The target is a TetR family transcriptional regulator from Streptomyces. Its site is a mostly helical surface, with nonpolar A68, V69, L72, I90 and Y94 among charged residues.

Target sequence: MGATRTPRGRWIEEGLRALAAGGPEAVRVEALAQALGVSKGGFYGYFGSRGALLTEMLDTWEREVTEAVIELVESGGGDARARLDRLFTIVASYEEGPVVGVDADLAIRDWARRDESVAERLRRADSRRMEYLRSLFRAFCADEDDVEVRSLITFSLRIGSHFIAADHGGRSRAEVMELTRKWLLR

The starting design is a 66-residue minibinder: DDDDELRADFELMFIAIRFIFKDDDDDDDEFIRRFAKRLLLRILRKNRDKNEIFSIFYEFFKDFFD

Backbone model:
């Protein structure tokens, strides 16, 4: 019982892993308990329901993709280009794993298509992410149209690159994304 | 370009470490520490075979976040 540092947090992380792999229907209390090596009763010691876990999973995702990311980007200092580069590095670091990374983000976007409360969270998170991008591009872009276009392309490309199934003519996905990052920061 | 990527990951590693070991923060900062811990492990796991400094830090921190 007291062997884990954040037992509540372990349920949330395992829930996000299940969400990333199979959507909200894959988040099942019994399956999570089995994955964690604990009883279902341990779950109900922390959460009143499966719905409560889902809510905390969404809260965690939302805070991470907005508050945590921005805080880490800003803490390194530098000019806007350096901060954009750091932002891209943080985001790229999460592309290879299912835990609160791009796979969870994509699963939440799909879930939002059929759940209005999730859609509202997604709108809120995306608005904040776009506002942050605009604030960085505004420091060196020529005008507000340039700011908006670069911000939209940057955000859209990060999401869209995971849905495009084409090969890249002998280049890796990571290599192509690096080329686009350089183009966007010109 | 590989050098640029390693340099960026190196910078990010130290930023994450700074957040993990911040002294004076209250309950609101525990959320950011957990995020920084996960980020650190991903960076170290990514680079452990590319650079000996990352390999050393990976071995040091891998059991820290079980």
């Amino acid at each position: 019982m007291g062997a884990t540092r954040t037992p509540r947090g372990r349920w949330i992380e395992e829930g996000l892993r299940a969400l990333a792999a199979g959507g909200p229907e894959a988040v099942r209390v019994e399956a999570l308990a089995q994955a964690l090596g604990v009883s279902k009763g341990g779950f109900y010691g922390y959460f009143g329901s499966r719905g409560a876990l889902l809510t905390e999973m969404l809260d965690t995702w939302e805070r991470e993709v907005t508050e945590a990311v921005i805080e880490l980007v800003e803490s390194g200092g530098g000019d806007a280009r350096a901060r954009l580069d750091r932002l891209f590095t943080i985001v790229a670091s999460y592309e290879e794993g299912p835990v609160v990374g791009v796979d969870a983000d994509l699963a939440i976007r799909d879930w939002a298509r059929r759940d209005e409360s999730v859609a509202e969270r997604l709108r809120r998170a995306d608005s904040r992410r776009m506002e942050y991008l605009r604030s960085l591009f505004r420091a060196f872009c020529a005008d507000e149209d340039d700011v908006e276009v670069r911000s939209l392309i940057t955000f859209s490309l990060r999401i869209g690159s995971h849905f495009i199934a084409a090969d890249h003519g002998g280049r890796s996905r990571a290599e192509v994304m690096e080329l686009t990052r350089k183009w966007l920061l010109r | 370009d590989d050098d640029d990527e390693l340099r960026a990951d190196f910078e990010l590693m130290f930023i994450a470490i700074r957040f993990i070991f911040k002294d004076d923060d209250d309950d609101d900062d525990e959320f950011i520490r957990r995020f920084a811990k996960r980020l650190l492990l991903r960076i170290l796991r990514k680079n452990r075979d590319k650079n000996e400094i990352f390999s050393i830090f990976y071995e040091f921190f891998k059991d820290f976040f079980d």

All structures, and all verdicts on whether a change helps, harms or preserves binding, come from computation rather than measurement. Each step changes the parent, the best binder so far.

## Step 1: I15T

Problem: How does I15T, in the binder's first helix, fare?

Solution: It ranks lower and is dropped. I15 packs against target G76 and R86, whereas the variant has no reliable pose. Smaller, polar threonine probably covers that patch poorly.

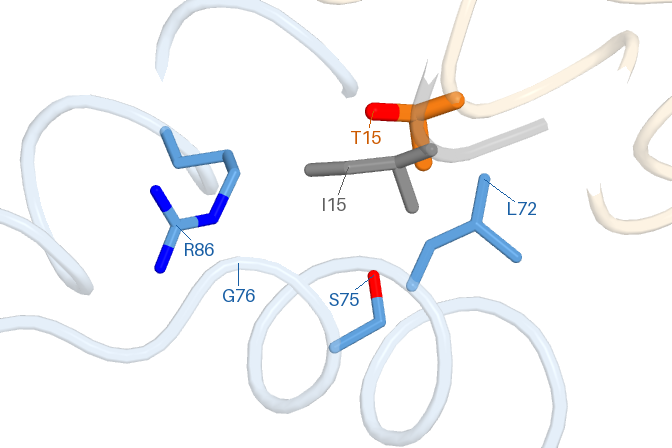
I15T near target L72, S75, G76 and R86, with the old side chain gray, the new one orange and target residues blue. Here and below, any dashes link polar atoms that lie close in one sampled model; the description keeps to bonds found in a majority of the models.

## Step 2: A8Y

Problem: What follows from A8Y, also in helix 1?

Solution: Predicted binding weakens, so the parent stays. A8 only grazes target T89, and with tyrosine the binder cannot be placed confidently. The ring may be too bulky here.

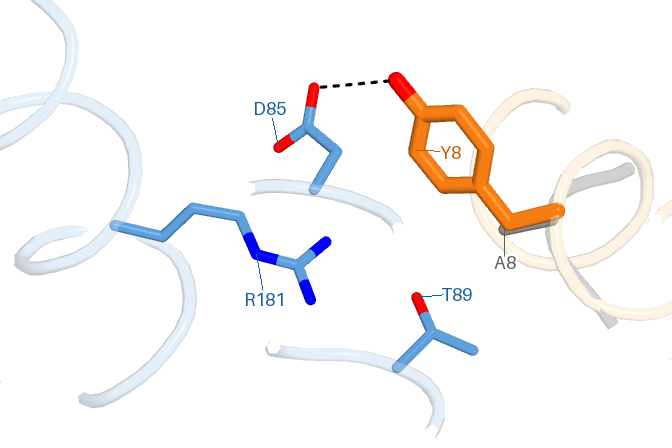
A8Y beside target D85, T89 and R181.

## Step 3: R18K and F31R

Problem: What happens with R18K in helix 1 plus F31R in helix 2?

Solution: The pair ranks lower and is discarded. In the parent, R18 hydrogen-bonds to the backbone of target S75, and F31 lies against target R63, E64, E67 and A68. The variant's pose is uncertain. Losing the ring could matter, but neither change is isolated.

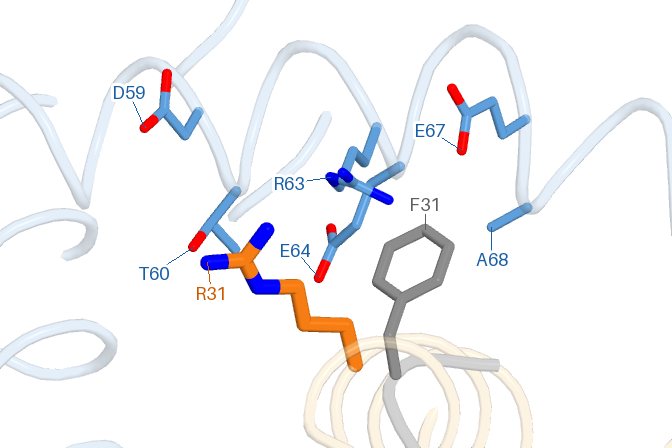
F31R with target T60, R63, E64, E67 and A68.

## Step 4: R34D and F64R

Problem: How does the binder respond to R34D in helix 2 plus F64R in helix 3?

Solution: It is predicted to bind more tightly and becomes the parent. R34 has no steady contact, while D34 touches target G2; position 64 makes no lasting contact either way. Binder F31 trades target A68 for T60, and binder L39 and K46 gain target I90 and E96, respectively. Removing a positive charge near target R5 may help, though the credit cannot be divided.

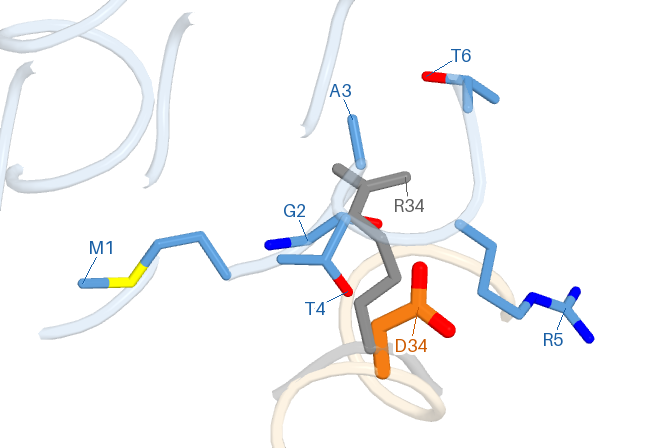
R34D near target M1, G2 and R5.

## Step 5: I15E and L39E

Problem: Where does I15E in helix 1, combined with L39E in helix 2, rank?

Solution: Far lower, and both are dropped. I15 rests on target G76 and R86, and L39 on target I90 and Y94; the variant yields no trustworthy pose. Burying charges is probably costly, although their separate effects are unknown.

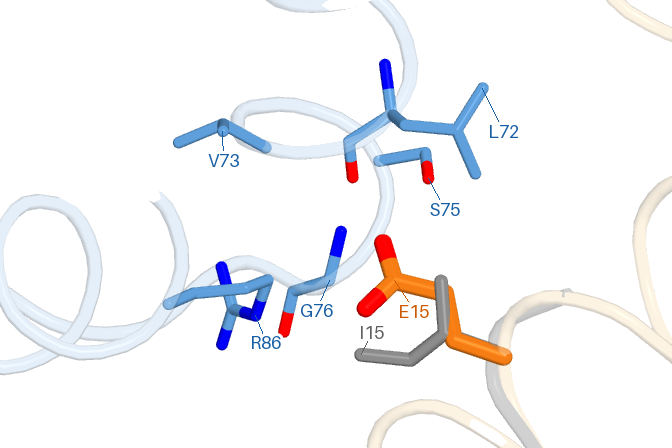
I15E laid onto the parent's pose, near target L72, G76 and R86.

## Step 6: K46I

Problem: What does K46I do in helix 2?

Solution: It ranks about level, and the parent stays. Lysine touches target E96, whereas isoleucine touches target S93, which binder R42 now also packs against. The exchange suggests that a positive charge is dispensable here.

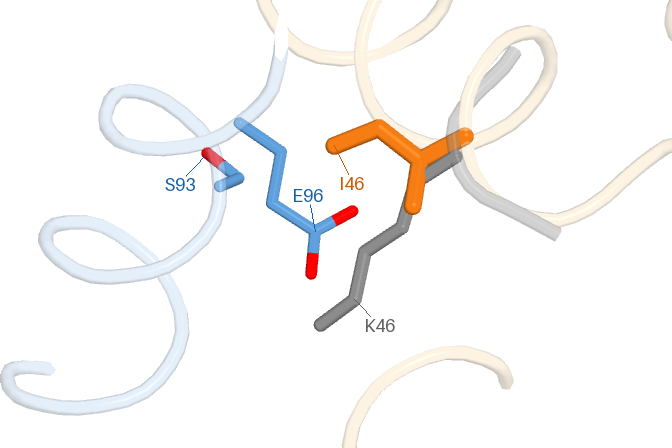
K46I beside target S93 and E96.

## Step 7: I32L

Problem: Does I32L, in helix 2, alter predicted binding?

Solution: The variant is predicted to bind more weakly and is set aside. Both isomers contact target A68 and E71, but with leucine, binder F35 loses target L72, while binder I15 gains it. The different branching may disturb neighboring packing.

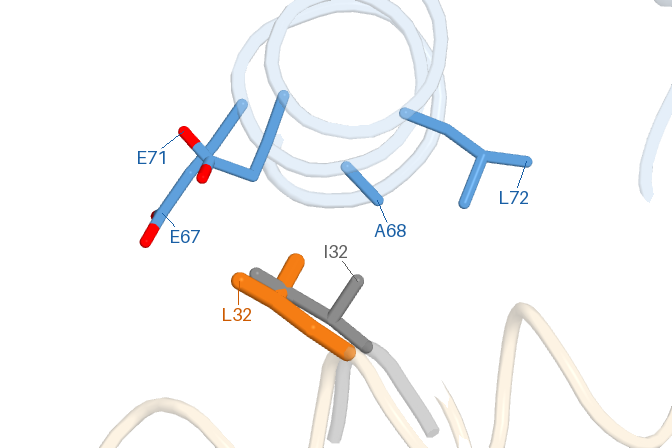
I32L with target E67, A68, E71 and L72.

## Step 8: R42N

Problem: How does R42N, in helix 2, compare with the parent?

Solution: It ranks lower, so arginine stays. R42 hydrogen-bonds to the backbones of target S93 and E96 and lies against target Y94. Of these, asparagine keeps only the S93 bond, probably because it is too short to span them all.

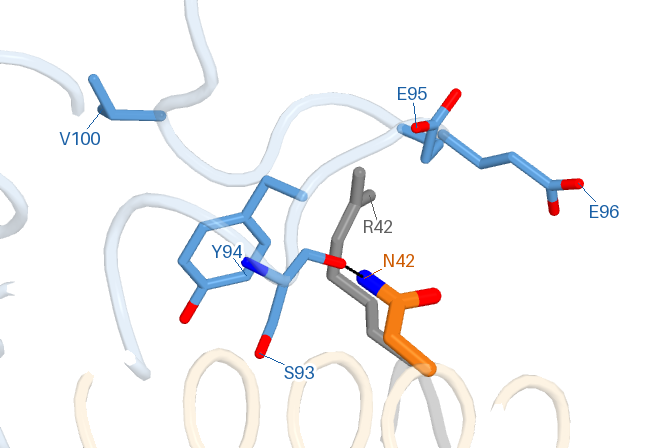
R42N near target S93, Y94 and E96.

## Step 9: L39Q

Problem: What is the effect of L39Q in helix 2?

Solution: Weaker binding is predicted, and the parent is kept. Leucine contacts target I90 and Y94; glutamine instead meets target L72, which binder F19 loses. A polar amide seems poorly suited to these nonpolar surroundings.

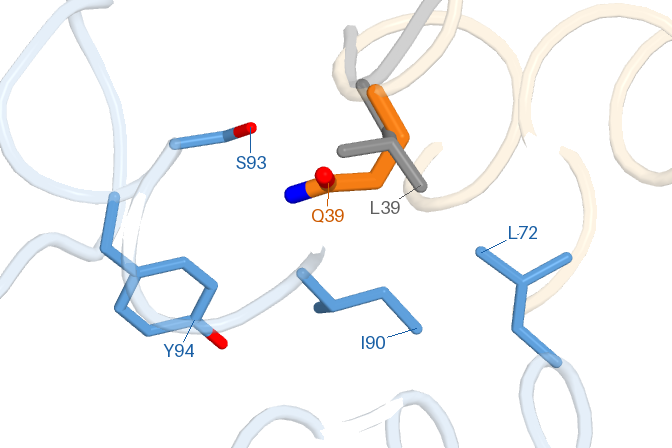
L39Q among target L72, I90, S93 and Y94.

## Step 10: F35K and K46R

Problem: What comes of F35K with K46R, both in helix 2?

Solution: The pair ranks far lower and is discarded. F35 nestles among target E64, A68, V69, L72 and Y94, and K46 touches target E96. No dependable pose emerges for the variant. A charge replacing the central ring is the likelier cause, as position 46 tolerates isoleucine, but this remains an inference.

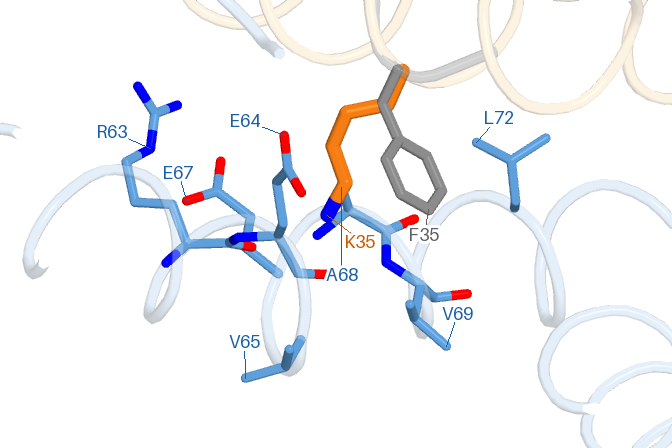
F35K laid onto the parent's pose, near target E64, A68, V69 and L72.

## Step 11: F35Y

Problem: How does F35Y fare at the same position?

Solution: It ranks lower and is dropped. Tyrosine keeps target E64, A68, V69 and L72 but loses Y94, which meets binder D9 and L12 instead. Binder R42 also loses its bond to target S93. The added hydroxyl may force this patch to rearrange.

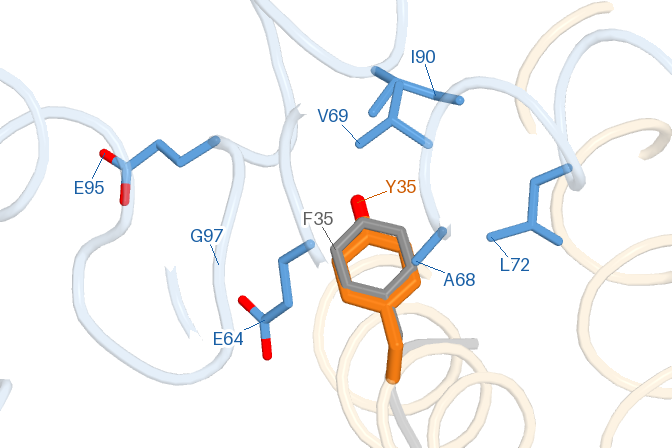
F35Y with target E64, A68, V69 and L72.

## Step 12: R18L

Problem: What does R18L do in helix 1?

Solution: The binder is predicted to bind far more weakly, so R18 remains. In this parent, arginine only brushes target S75 and G76, and leucine makes no stable contact. These contacts do not explain so large a drop.

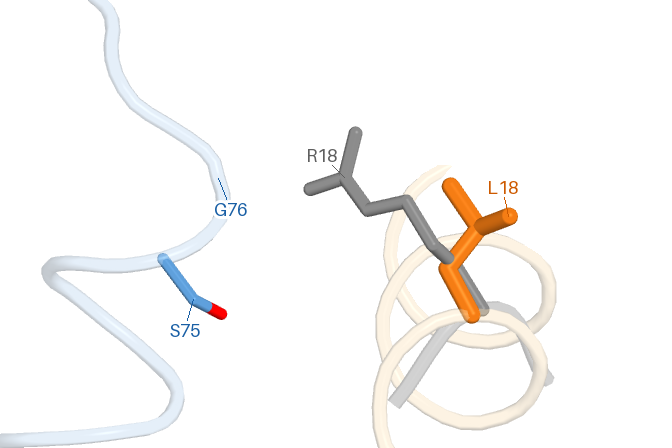
R18L beside target S75 and G76.

## Step 13: F19V

Problem: Where does F19V, in helix 1, rank?

Solution: Roughly even with the parent, which is retained. Phenylalanine covers target E71, L72 and S75, while valine just skims the latter two. The ring apparently adds little despite its contacts.

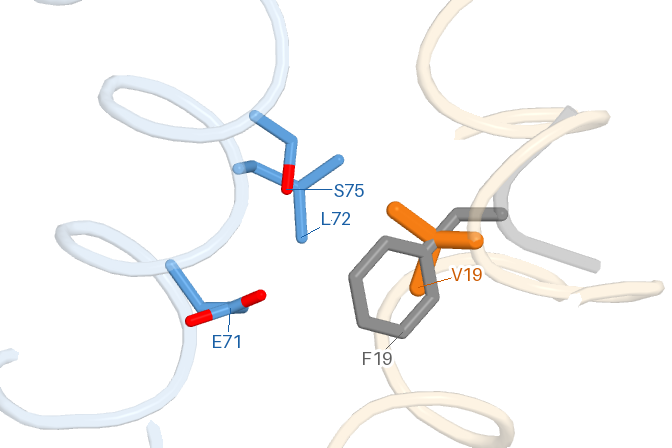
F19V near target E71, L72 and S75.

## Step 14: D9Y

Problem: What follows from D9Y in helix 1?

Solution: It ranks higher and becomes the parent. Aspartate hardly reaches target T89, whereas tyrosine packs against it, as binder A8 now does. Binder F35 and L39 lose target Y94, but the broad ring's cover of T89 may outweigh that.

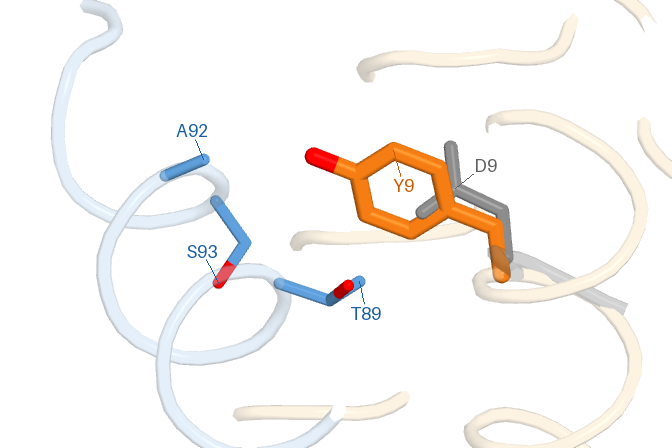
D9Y beside target T89, A92 and S93.

## Step 15: L39V

Problem: How does L39V, in helix 2, affect this parent?

Solution: Tighter binding is predicted, and the change is kept. The side chain switches from target I90 to L72, while binder A8 loses target T89. Glutamine also reached L72, in an earlier parent, so valine's advantage probably lies in being compact and nonpolar.

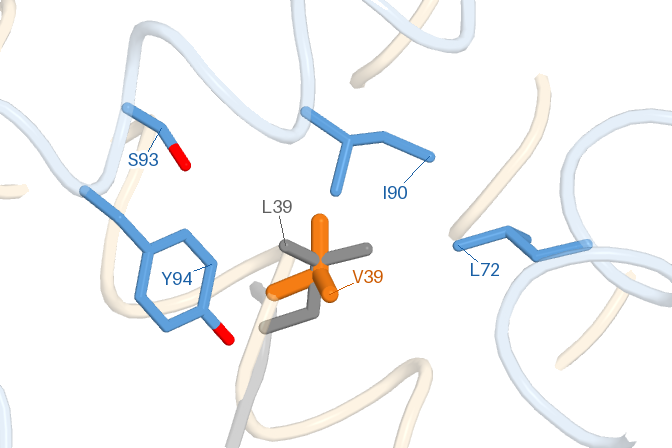
L39V among target L72, I90, S93 and Y94.

## What the target wants

The best design carries D9Y, R34D, L39V and F64R, ranks far higher than the start and has a confidently predicted interface.

Final sequence: DDDDELRAYFELMFIAIRFIFKDDDDDDDEFIRDFAKRVLLRILRKNRDKNEIFSIFYEFFKDRFD

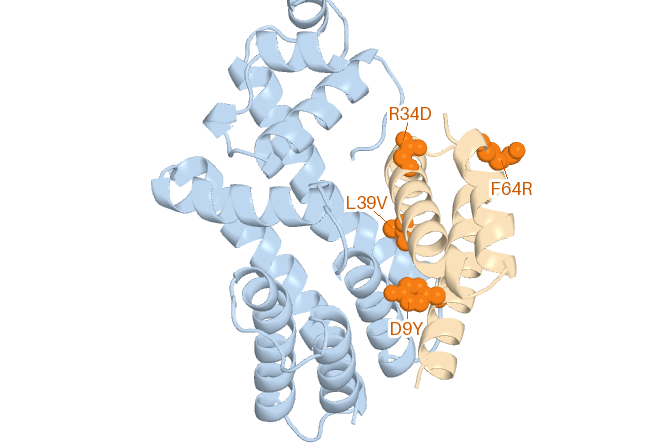
The whole final complex, target pale blue and binder pale orange, with side chains that differ from the start as orange spheres.

The predictions favor a nonpolar center on binder helix 2: phenylalanine at 35 over target A68, V69 and L72, compact valine at 39 against L72, and isoleucine at 32, with F31 alongside. On helix 1 they favor tyrosine at 9 against target T89 and isoleucine at 15 against G76 and R86, with L12 covering T89 and I90.

At the rim, they favor a long arginine at binder position 42, reaching the target backbone at S93 and E96, and arginine at 18 for reasons that remain unclear. Binder D28, E30 and R38 form modelled salt bridges with target R63, R5 and E64, respectively, though none is tested. Binder positions 19 and 46 appear more forgiving.

The predictions argue against polar or charged groups at binder positions 15, 35 and 39, a bulky ring at 8, and even the conservative I32L.